The target is the bacterial Thoeris protein ThsB, a TIR-like domain-containing protein.

Target sequence: MAAKKRVFISFDYDNDEGVKIMLAGQAKLPDSPFDFTDASVKEHLTGDWKDKVKRRMDNIDVVVVLCGTKTDKAAGVAAELTIAKEKNKEYFLLAAYSDKTCVKPTSASSSDKMYKWTWDNLKSLIGGGR

Starting antibody Fv, with VH and VL each numbered sequentially: VH: QVQLQHSGGGLEQPGGSLRISCAASGFSVSDYLMSWVRQAPGKGLQWVSTITSDGSLTHYADSVRGRFTVSRDTSKNMVYLQMNSLRVEDTALYYCVKYSRGTLFWGQGTLVTVSS VL: DIQMTQSPATLSVSPGETVTLSCRASQSVFSYLAWYRHKAGQAPMILVSGASTRASGAPARFSGSGYGTEFTLTITSLQSEDFAVYYCLQYNAAPFTFGQGTKVEVK

Backbone model:
Amino acid sequence: MAAKKRVFISFDYDNDEGVKIMLAGQAKLPDSPFDFTDASVKEHLTGDWKDKVKRRMDNIDVVVVLCGTKTDKAAGVAAELTIAKEKNKEYFLLAAYSDKTCVKPTSASSSDKMYKWTWDNLKSLIGGGR
Amino acid sequence: QVQLQHSGGGLEQPGGSLRISCAASGFSVSDYLMSWVRQAPGKGLQWVSTITSDGSLTHYADSVRGRFTVSRDTSKNMVYLQMNSLRVEDTALYYCVKYSRGTLFWGQGTLVTVSS
Amino acid sequence: DIQMTQSPATLSVSPGETVTLSCRASQSVFSYLAWYRHKAGQAPMILVSGASTRASGAPARFSGSGYGTEFTLTITSLQSEDFAVYYCLQYNAAPFTFGQGTKVEVK
Repeated sequence: MAAKKRVFISFDYDNDEGVKIMLAGQAKLPDSPFDFTDASVKEHLTGDWKDKVKRRMDNIDVVVVLCGTKTDKAAGVAAELTIAKEKNKEYFLLAAYSDKTCVKPTSASSSDKMYKWTWDNLKSLIGGGR
Repeated sequence: QVQLQHSGGGLEQPGGSLRISCAASGFSVSDYLMSWVRQAPGKGLQWVSTITSDGSLTHYADSVRGRFTVSRDTSKNMVYLQMNSLRVEDTALYYCVKYSRGTLFWGQGTLVTVSS
Repeated sequence: DIQMTQSPATLSVSPGETVTLSCRASQSVFSYLAWYRHKAGQAPMILVSGASTRASGAPARFSGSGYGTEFTLTITSLQSEDFAVYYCLQYNAAPFTFGQGTKVEVK
């Protein structure tokens, strides 16, 4: 078993708290490949906030972007993904809901795939599968 | 007004099964995290399980994982807890709760007693 | 699961006093921390969410502070209805976990 990955959960703070709570809970499962290390906070898109996110990402192996129904309007998620790309962090997009149309953050490229949230997919994605 | 009406509690033997339920009014269970919380006699509050607003994800306390199943019926605005392989330590007053931004909204609870 | 440890277990105080209750998490819960007052026979009442945001309907005498693993609830000028059990709750990760409670009782 490889060492657990340190994960930052990027999510729409105002709309998708429930799914962040559940993803963080999956980190506690016995066969979890990851530790929940950090997550989005309330958006205050100032230079100080962005600098703090950059420093927090120094402790992160992979960024998980939870894509909900309004994630394209979540400026904080867009900024966090931009910073992850600037720092050359591994990341992937995860659909937050199975019964809703989930959308990518505005900073995602057309080639960024949004993956279905299953335990098997999550374990593969954390391990580097794309 | 938020109301949560419980039913299904009772007496069971260790190893037995029981299904408890919660009828919600004043809100739709499809819009909120719904949870079960229990309080054993003379003990504090213990979180049991949670189901997401779309029903796609569930989580369980370690002590009940593999034995209990949370589910819902959105057409009836109901939440259920199927309790299998019951143990004496599962004896408690079980509450269905609506979660919203750190606030719990509670029903009256239903008593589950597990004894031989 | 994230363990929440409250201290003290019991406080014996007089009406009108100011008290501070503590809650420690076994790992960071950031600001996802709520405080509840629980009187026997009633549903728990939310006092504070987000570690420091007083809940709508909660009396002004309640204030919360903290971040990460260390949190406090301060009650100024205790009233008769404040003699109850107080719980902290982390809601950062499922399963949510409560502290074991602090009982505030009349001296």

All structures and binding changes here are computed predictions, not measurements.

The first mutant pairs VH L33I with VL A93T. In the starting design, VH Leu33 rests against target Gly18 and VL Ala93 against target Ala24. Relative to that design, predicted binding deteriorates sharply, and the model cannot place the antibody reliably. Both new side chains branch at the beta carbon, which may be awkward so close to the target's helix, but either could be responsible.

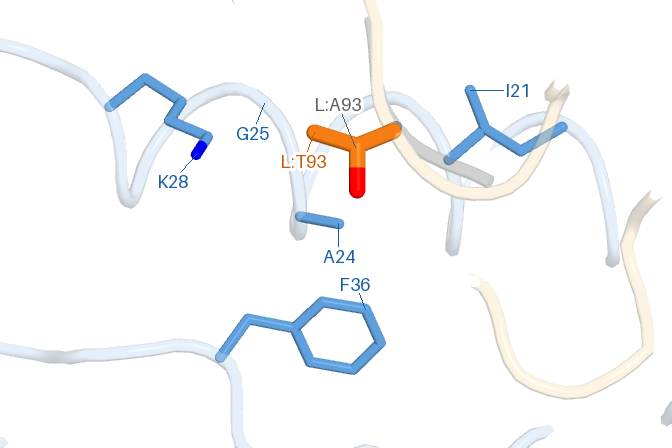
VL A93T near target Ile21, Ala24 and Gly25, with the old side chain gray, the new one orange and the target blue. In every panel, a dashed line is a polar contact in that particular model; the text counts only contacts that most of the models share.

Next come VH T50E and VH Y99K. Thr50 touches target Met22, while Tyr99 hydrogen-bonds to target Glu17 and leans on Ile21. Per the model, the pair probably lowers affinity greatly. No dependable pose emerges. Burying charges beside methionine and isoleucine would be costly, a plausible explanation for either mutation.

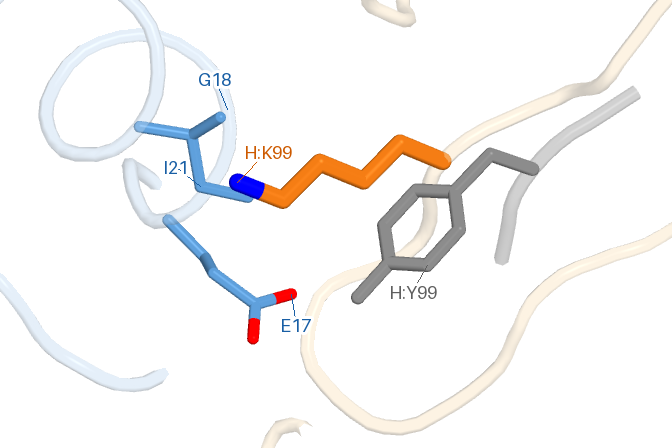
VH Y99K, overlaid on the earlier pose, with target Glu17, Gly18 and Ile21.

VH Y99F removes only the hydroxyl that tyrosine can offer target Glu17. For this mutant, binding probably persists unchanged. The phenylalanine lies against Glu17 and Ile21 without a hydrogen bond, suggesting that the bond is worth little. The starting design remains the running best.

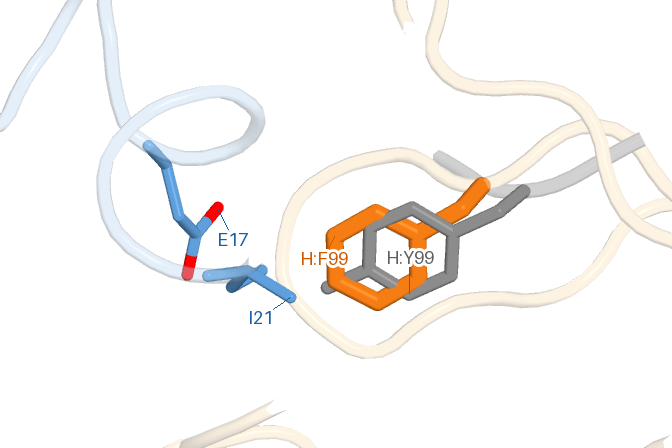
VH Y99F with target Glu17 and Ile21.

VL Q27W and VL Y91R replace a glutamine that hydrogen-bonds to target Lys28 and a tyrosine that grazes target Glu17 and Ile21. Engineered into the running best, they are predicted to loosen binding. The pose becomes uncertain, so the cause is unclear: tryptophan lacks glutamine's acceptor for the lysine, and arginine may be hard to accommodate near Ile21.

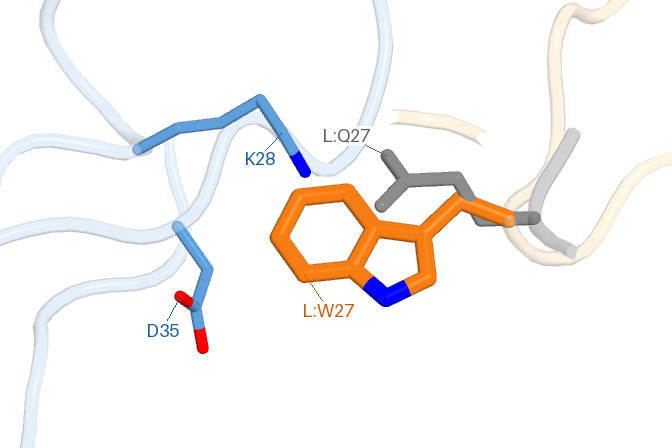
VL Q27W with target Lys28 and Asp35.

The next mutant combines VH L57N with VL Y32W. Leu57 sits against target Met22 and Trp117, and Tyr32 against target Tyr13, Glu17 and Lys20. Relative to the running best, modelled binding falls steeply. With no trustworthy pose, we can only infer that a polar amide suits the greasy Met22 patch poorly, that the larger ring crowds its neighbors, or both.

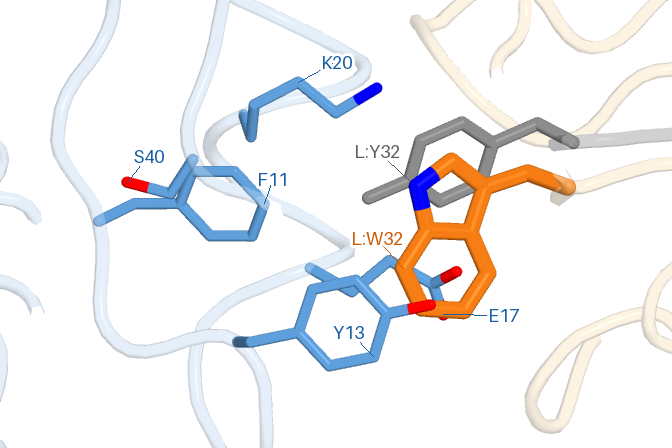
VL Y32W, overlaid on the earlier pose, with target Tyr13, Glu17 and Lys20.

VH D54Y comes with VL Y91L. Asp54 hydrogen-bonds to the backbone of target Ser98 but lies near the like-charged Asp99, while VL Tyr91 has only its light contact with Glu17 and Ile21. Per the model, the pair probably does not alter affinity. Tyr54 just brushes Ser98, Leu91 just brushes Lys20 and Ile21, and VH Leu33 now reaches Ile21. Losing a hydrogen bond and a repulsion together may roughly cancel. Neither mutation is kept.

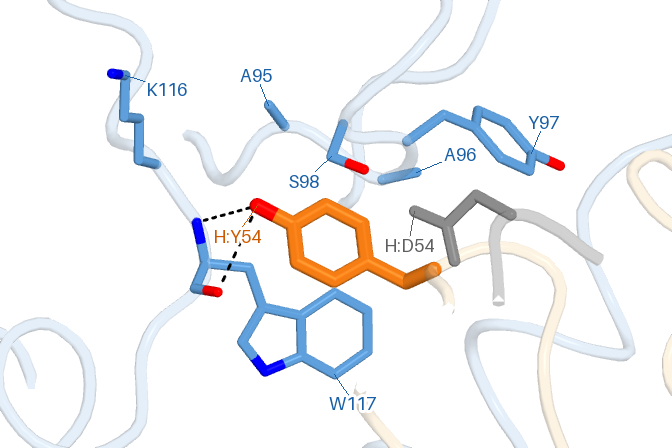
VH D54Y, with the old binder overlaid on the new pose, near target Tyr97, Ser98 and Trp117.

VL Y91K changes that same tyrosine, at the fringe of target Glu17 and Ile21, on its own. For this mutant, binding probably deteriorates badly. The model finds no convincing complex, despite the chance of pairing with Glu17. Since leucine was tolerated in one pair and arginine featured in a weaker one, this position seems to prefer an uncharged, hydrophobic side chain.

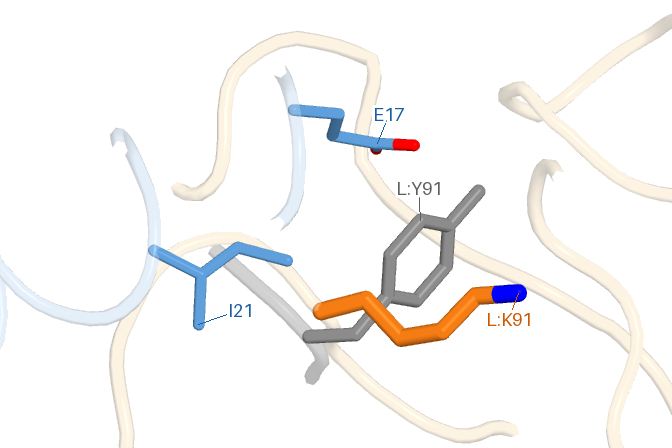
VL Y91K with target Glu17 and Ile21.

VH L57I reshapes the side chain that touches target Met22 and Trp117. Engineered into the running best, it tightens predicted binding. Isoleucine keeps both partners, while VH Leu33 gains contact with Met22, and VH His59 hydrogen-bonds to the Met22 backbone and meets Gln26. VL Tyr32 loses touch with Tyr13. The new shape probably lets VH settle more snugly around the methionine, and this mutant becomes the running best.

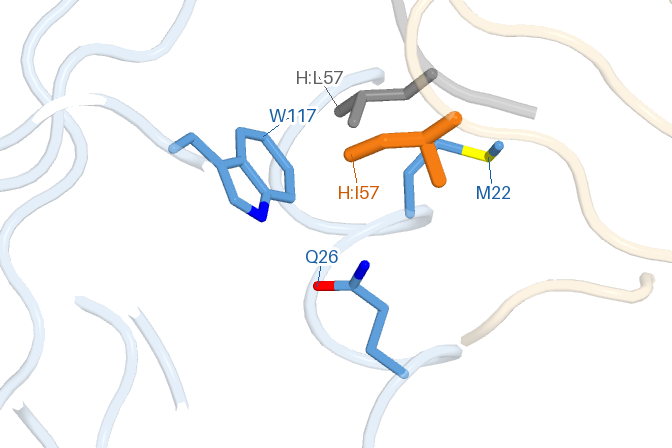
VH L57I with target Met22, Gln26 and Trp117.

VH T52S and VL Y32E follow. Thr52 borders target Met22, and Tyr32 now lies against target Glu17 and Lys20. Relative to the running best, predicted binding improves greatly. Ser52 still touches Met22, whereas Glu32 gives up the ring's packing and sits near Glu17, a like charge. These contacts do not explain the gain. Less crowding at either site might help, but neither mutation is tested alone. Both are carried forward.

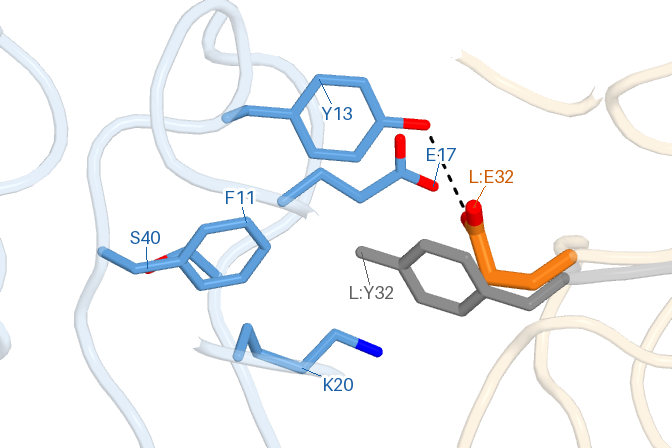
VL Y32E with target Tyr13, Glu17 and Lys20.

VH Y99S removes the ring that contacts target Glu17 and Ile21, along with its hydrogen bond to Glu17. Per the model, affinity is probably unaltered. Serine makes no lasting contact with the target, but the backbone of VH Arg101 picks up a hydrogen bond to Glu17, which may compensate. The running best keeps its tyrosine.

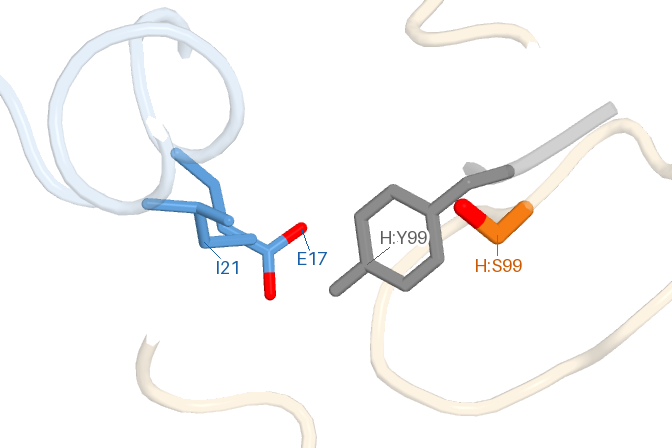
VH Y99S with target Glu17 and Ile21.

VH T50I and VH S52V change two small hydroxyl-bearing residues that flank target Met22. For this mutant, binding probably deteriorates severely. Both new side chains still touch Met22, so the contacts alone do not account for the loss. Added bulk or lost hydroxyls may spoil the fit: a hydrophobic target residue does not always reward more hydrophobic neighbors.

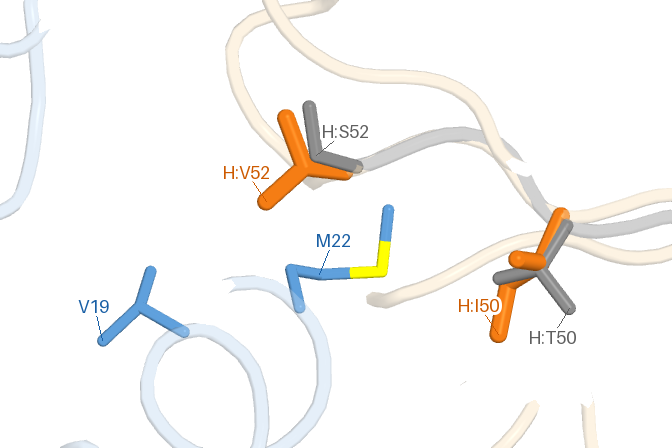
VH T50I and VH S52V with target Val19 and Met22.

VH Y99R puts a positive charge in place of the tyrosine beside target Glu17 and Ile21. Engineered into the running best, it is predicted to loosen binding. Arginine does form a salt bridge with Glu17, but the Ile21 contact goes. Serine lost that contact without penalty, so the likelier cost is fitting a long, charged side chain here.

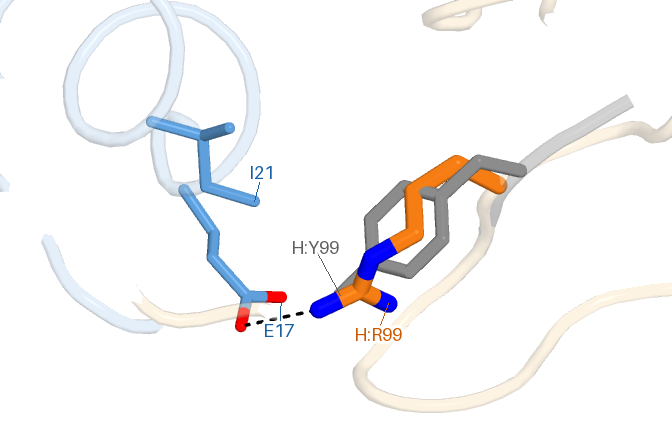
VH Y99R with target Glu17 and Ile21.

VH G102L adds a side chain to a CDR-H3 glycine that has no stable contact with the target. Relative to the running best, computed binding drops sharply. The pose is no longer well defined. Glycine may permit a backbone shape or tight packing that the loop needs, so a residue can matter without touching the target.

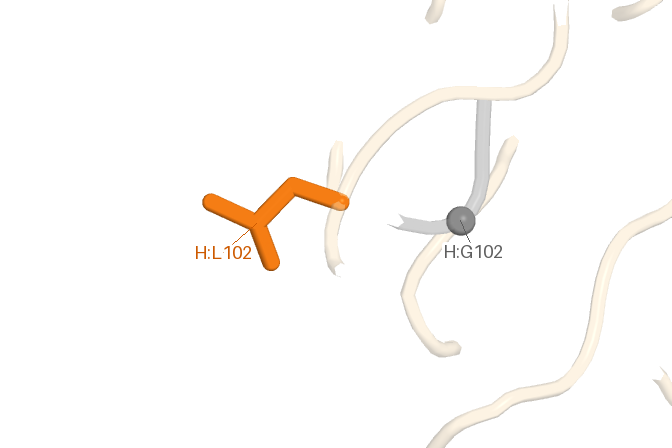
VH G102L, overlaid on the earlier pose, with no target residue near enough to be drawn.

VH Y99V is paired with VL Q27E, changing the tyrosine at target Glu17 and Ile21 and the glutamine bonded to target Lys28. Per the model, the pair probably leaves affinity as it was. Valine makes no persistent contact, and Glu27 forms a salt bridge with Lys28. That bridge may be too exposed to add much, or may offset a small loss from valine. Neither is kept.

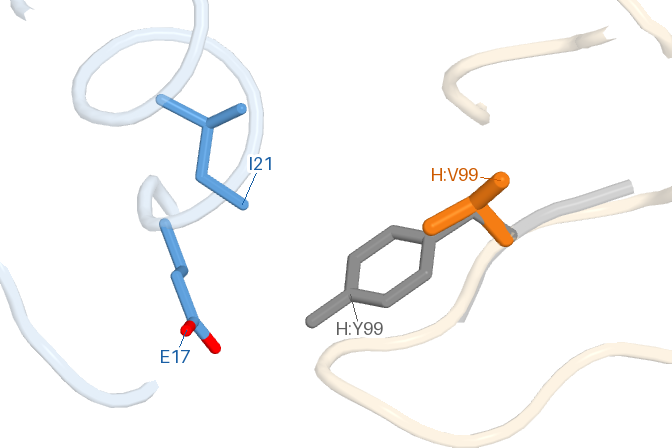
VH Y99V with target Glu17 and Ile21.

VH S53E comes with VL N92L. Ser53 only skims target Tyr97, while Asn92 hydrogen-bonds to target Lys20 through both backbone and side chain. For this mutant, binding probably improves. Glu53 lies against target Gly18. Leu92 keeps the backbone bond and meets target Phe36, which VL Phe30 no longer touches. Leucine against an aromatic ring is a sensible match, though the gain may come from either mutation. The pair joins the running best.

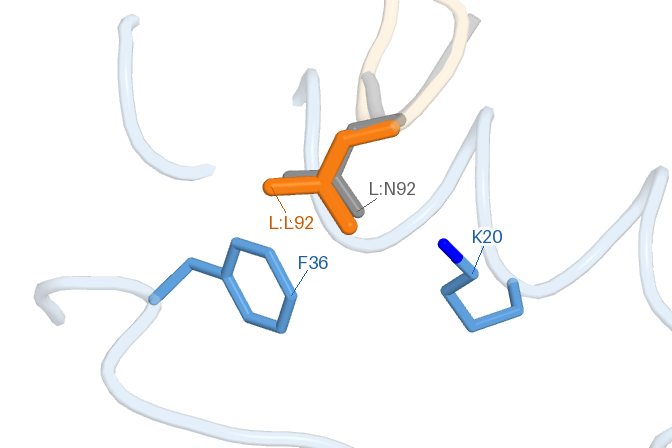
VL N92L with target Lys20 and Phe36.

VH L33S and VH H59V alter a leucine spanning target Gly18, Ile21 and Met22, and a histidine that bonds to the Met22 backbone and contacts Met22, Gly25 and Gln26. Engineered into the running best, they loosen predicted binding drastically. Ser33 scarcely reaches Gly18, Val59 retains only its packing against Met22, and VH Glu53 loses Gly18. The smaller side chains probably leave much of the helix uncovered.

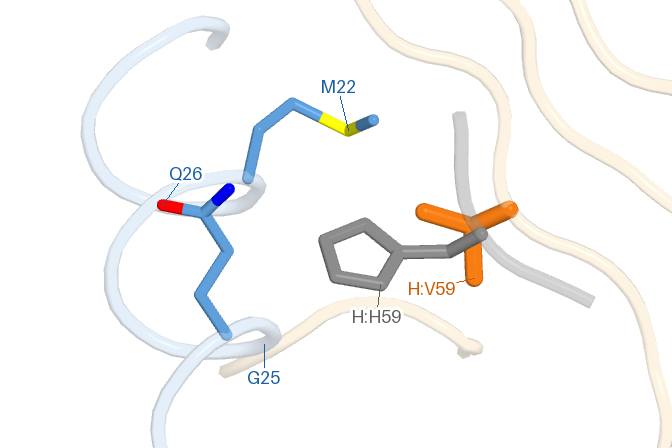
VH H59V with target Met22, Gly25 and Gln26.

The best design overall carries VH T52S, S53E and L57I with VL Y32E and N92L. It is predicted to bind far better than the start, with a confidently modelled interface.

Final sequences: VH: QVQLQHSGGGLEQPGGSLRISCAASGFSVSDYLMSWVRQAPGKGLQWVSTISEDGSITHYADSVRGRFTVSRDTSKNMVYLQMNSLRVEDTALYYCVKYSRGTLFWGQGTLVTVSS VL: DIQMTQSPATLSVSPGETVTLSCRASQSVFSELAWYRHKAGQAPMILVSGASTRASGAPARFSGSGYGTEFTLTITSLQSEDFAVYYCLQYLAAPFTFGQGTKVEVK

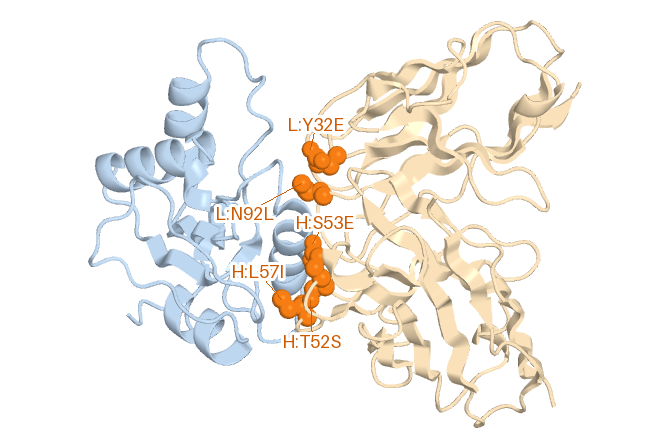
The final complex, with the target pale blue, the binder pale orange and the side chains that differ from the start as orange spheres.

The predictions favor a binder that closely wraps the target's helical stretch from Glu17 to Gln26, above all Ile21 and Met22. On VH, that means leucine at 33, small hydroxyl-bearing residues at 50 and 52, isoleucine at 57 bridging Met22 and Trp117, and histidine at 59 bonding to the helix backbone. Of these, only Ile57 is tested in isolation. On VL, Ala93 fits against Ala24, Phe96 covers Ile21, and the backbones of residues 92 and 94 bond to Lys20 and Ile21, with Leu92 reaching Phe36.

Polar contacts seem more negotiable. VH Arg101 pairs with target Glu17 in the final model, and VH 99 accepts a range of uncharged residues. Glutamates at VH 53 and VL 32 belong to favored pairs, although their own contributions are unknown. The predictions argue against positive charges at VH 99 or VL 91, enlarging VH 50 and 52 together, shrinking VH 33 and 59 together, and putting a bulky residue in place of VH Gly102. Fit around the helix appears to count for more than an added salt bridge.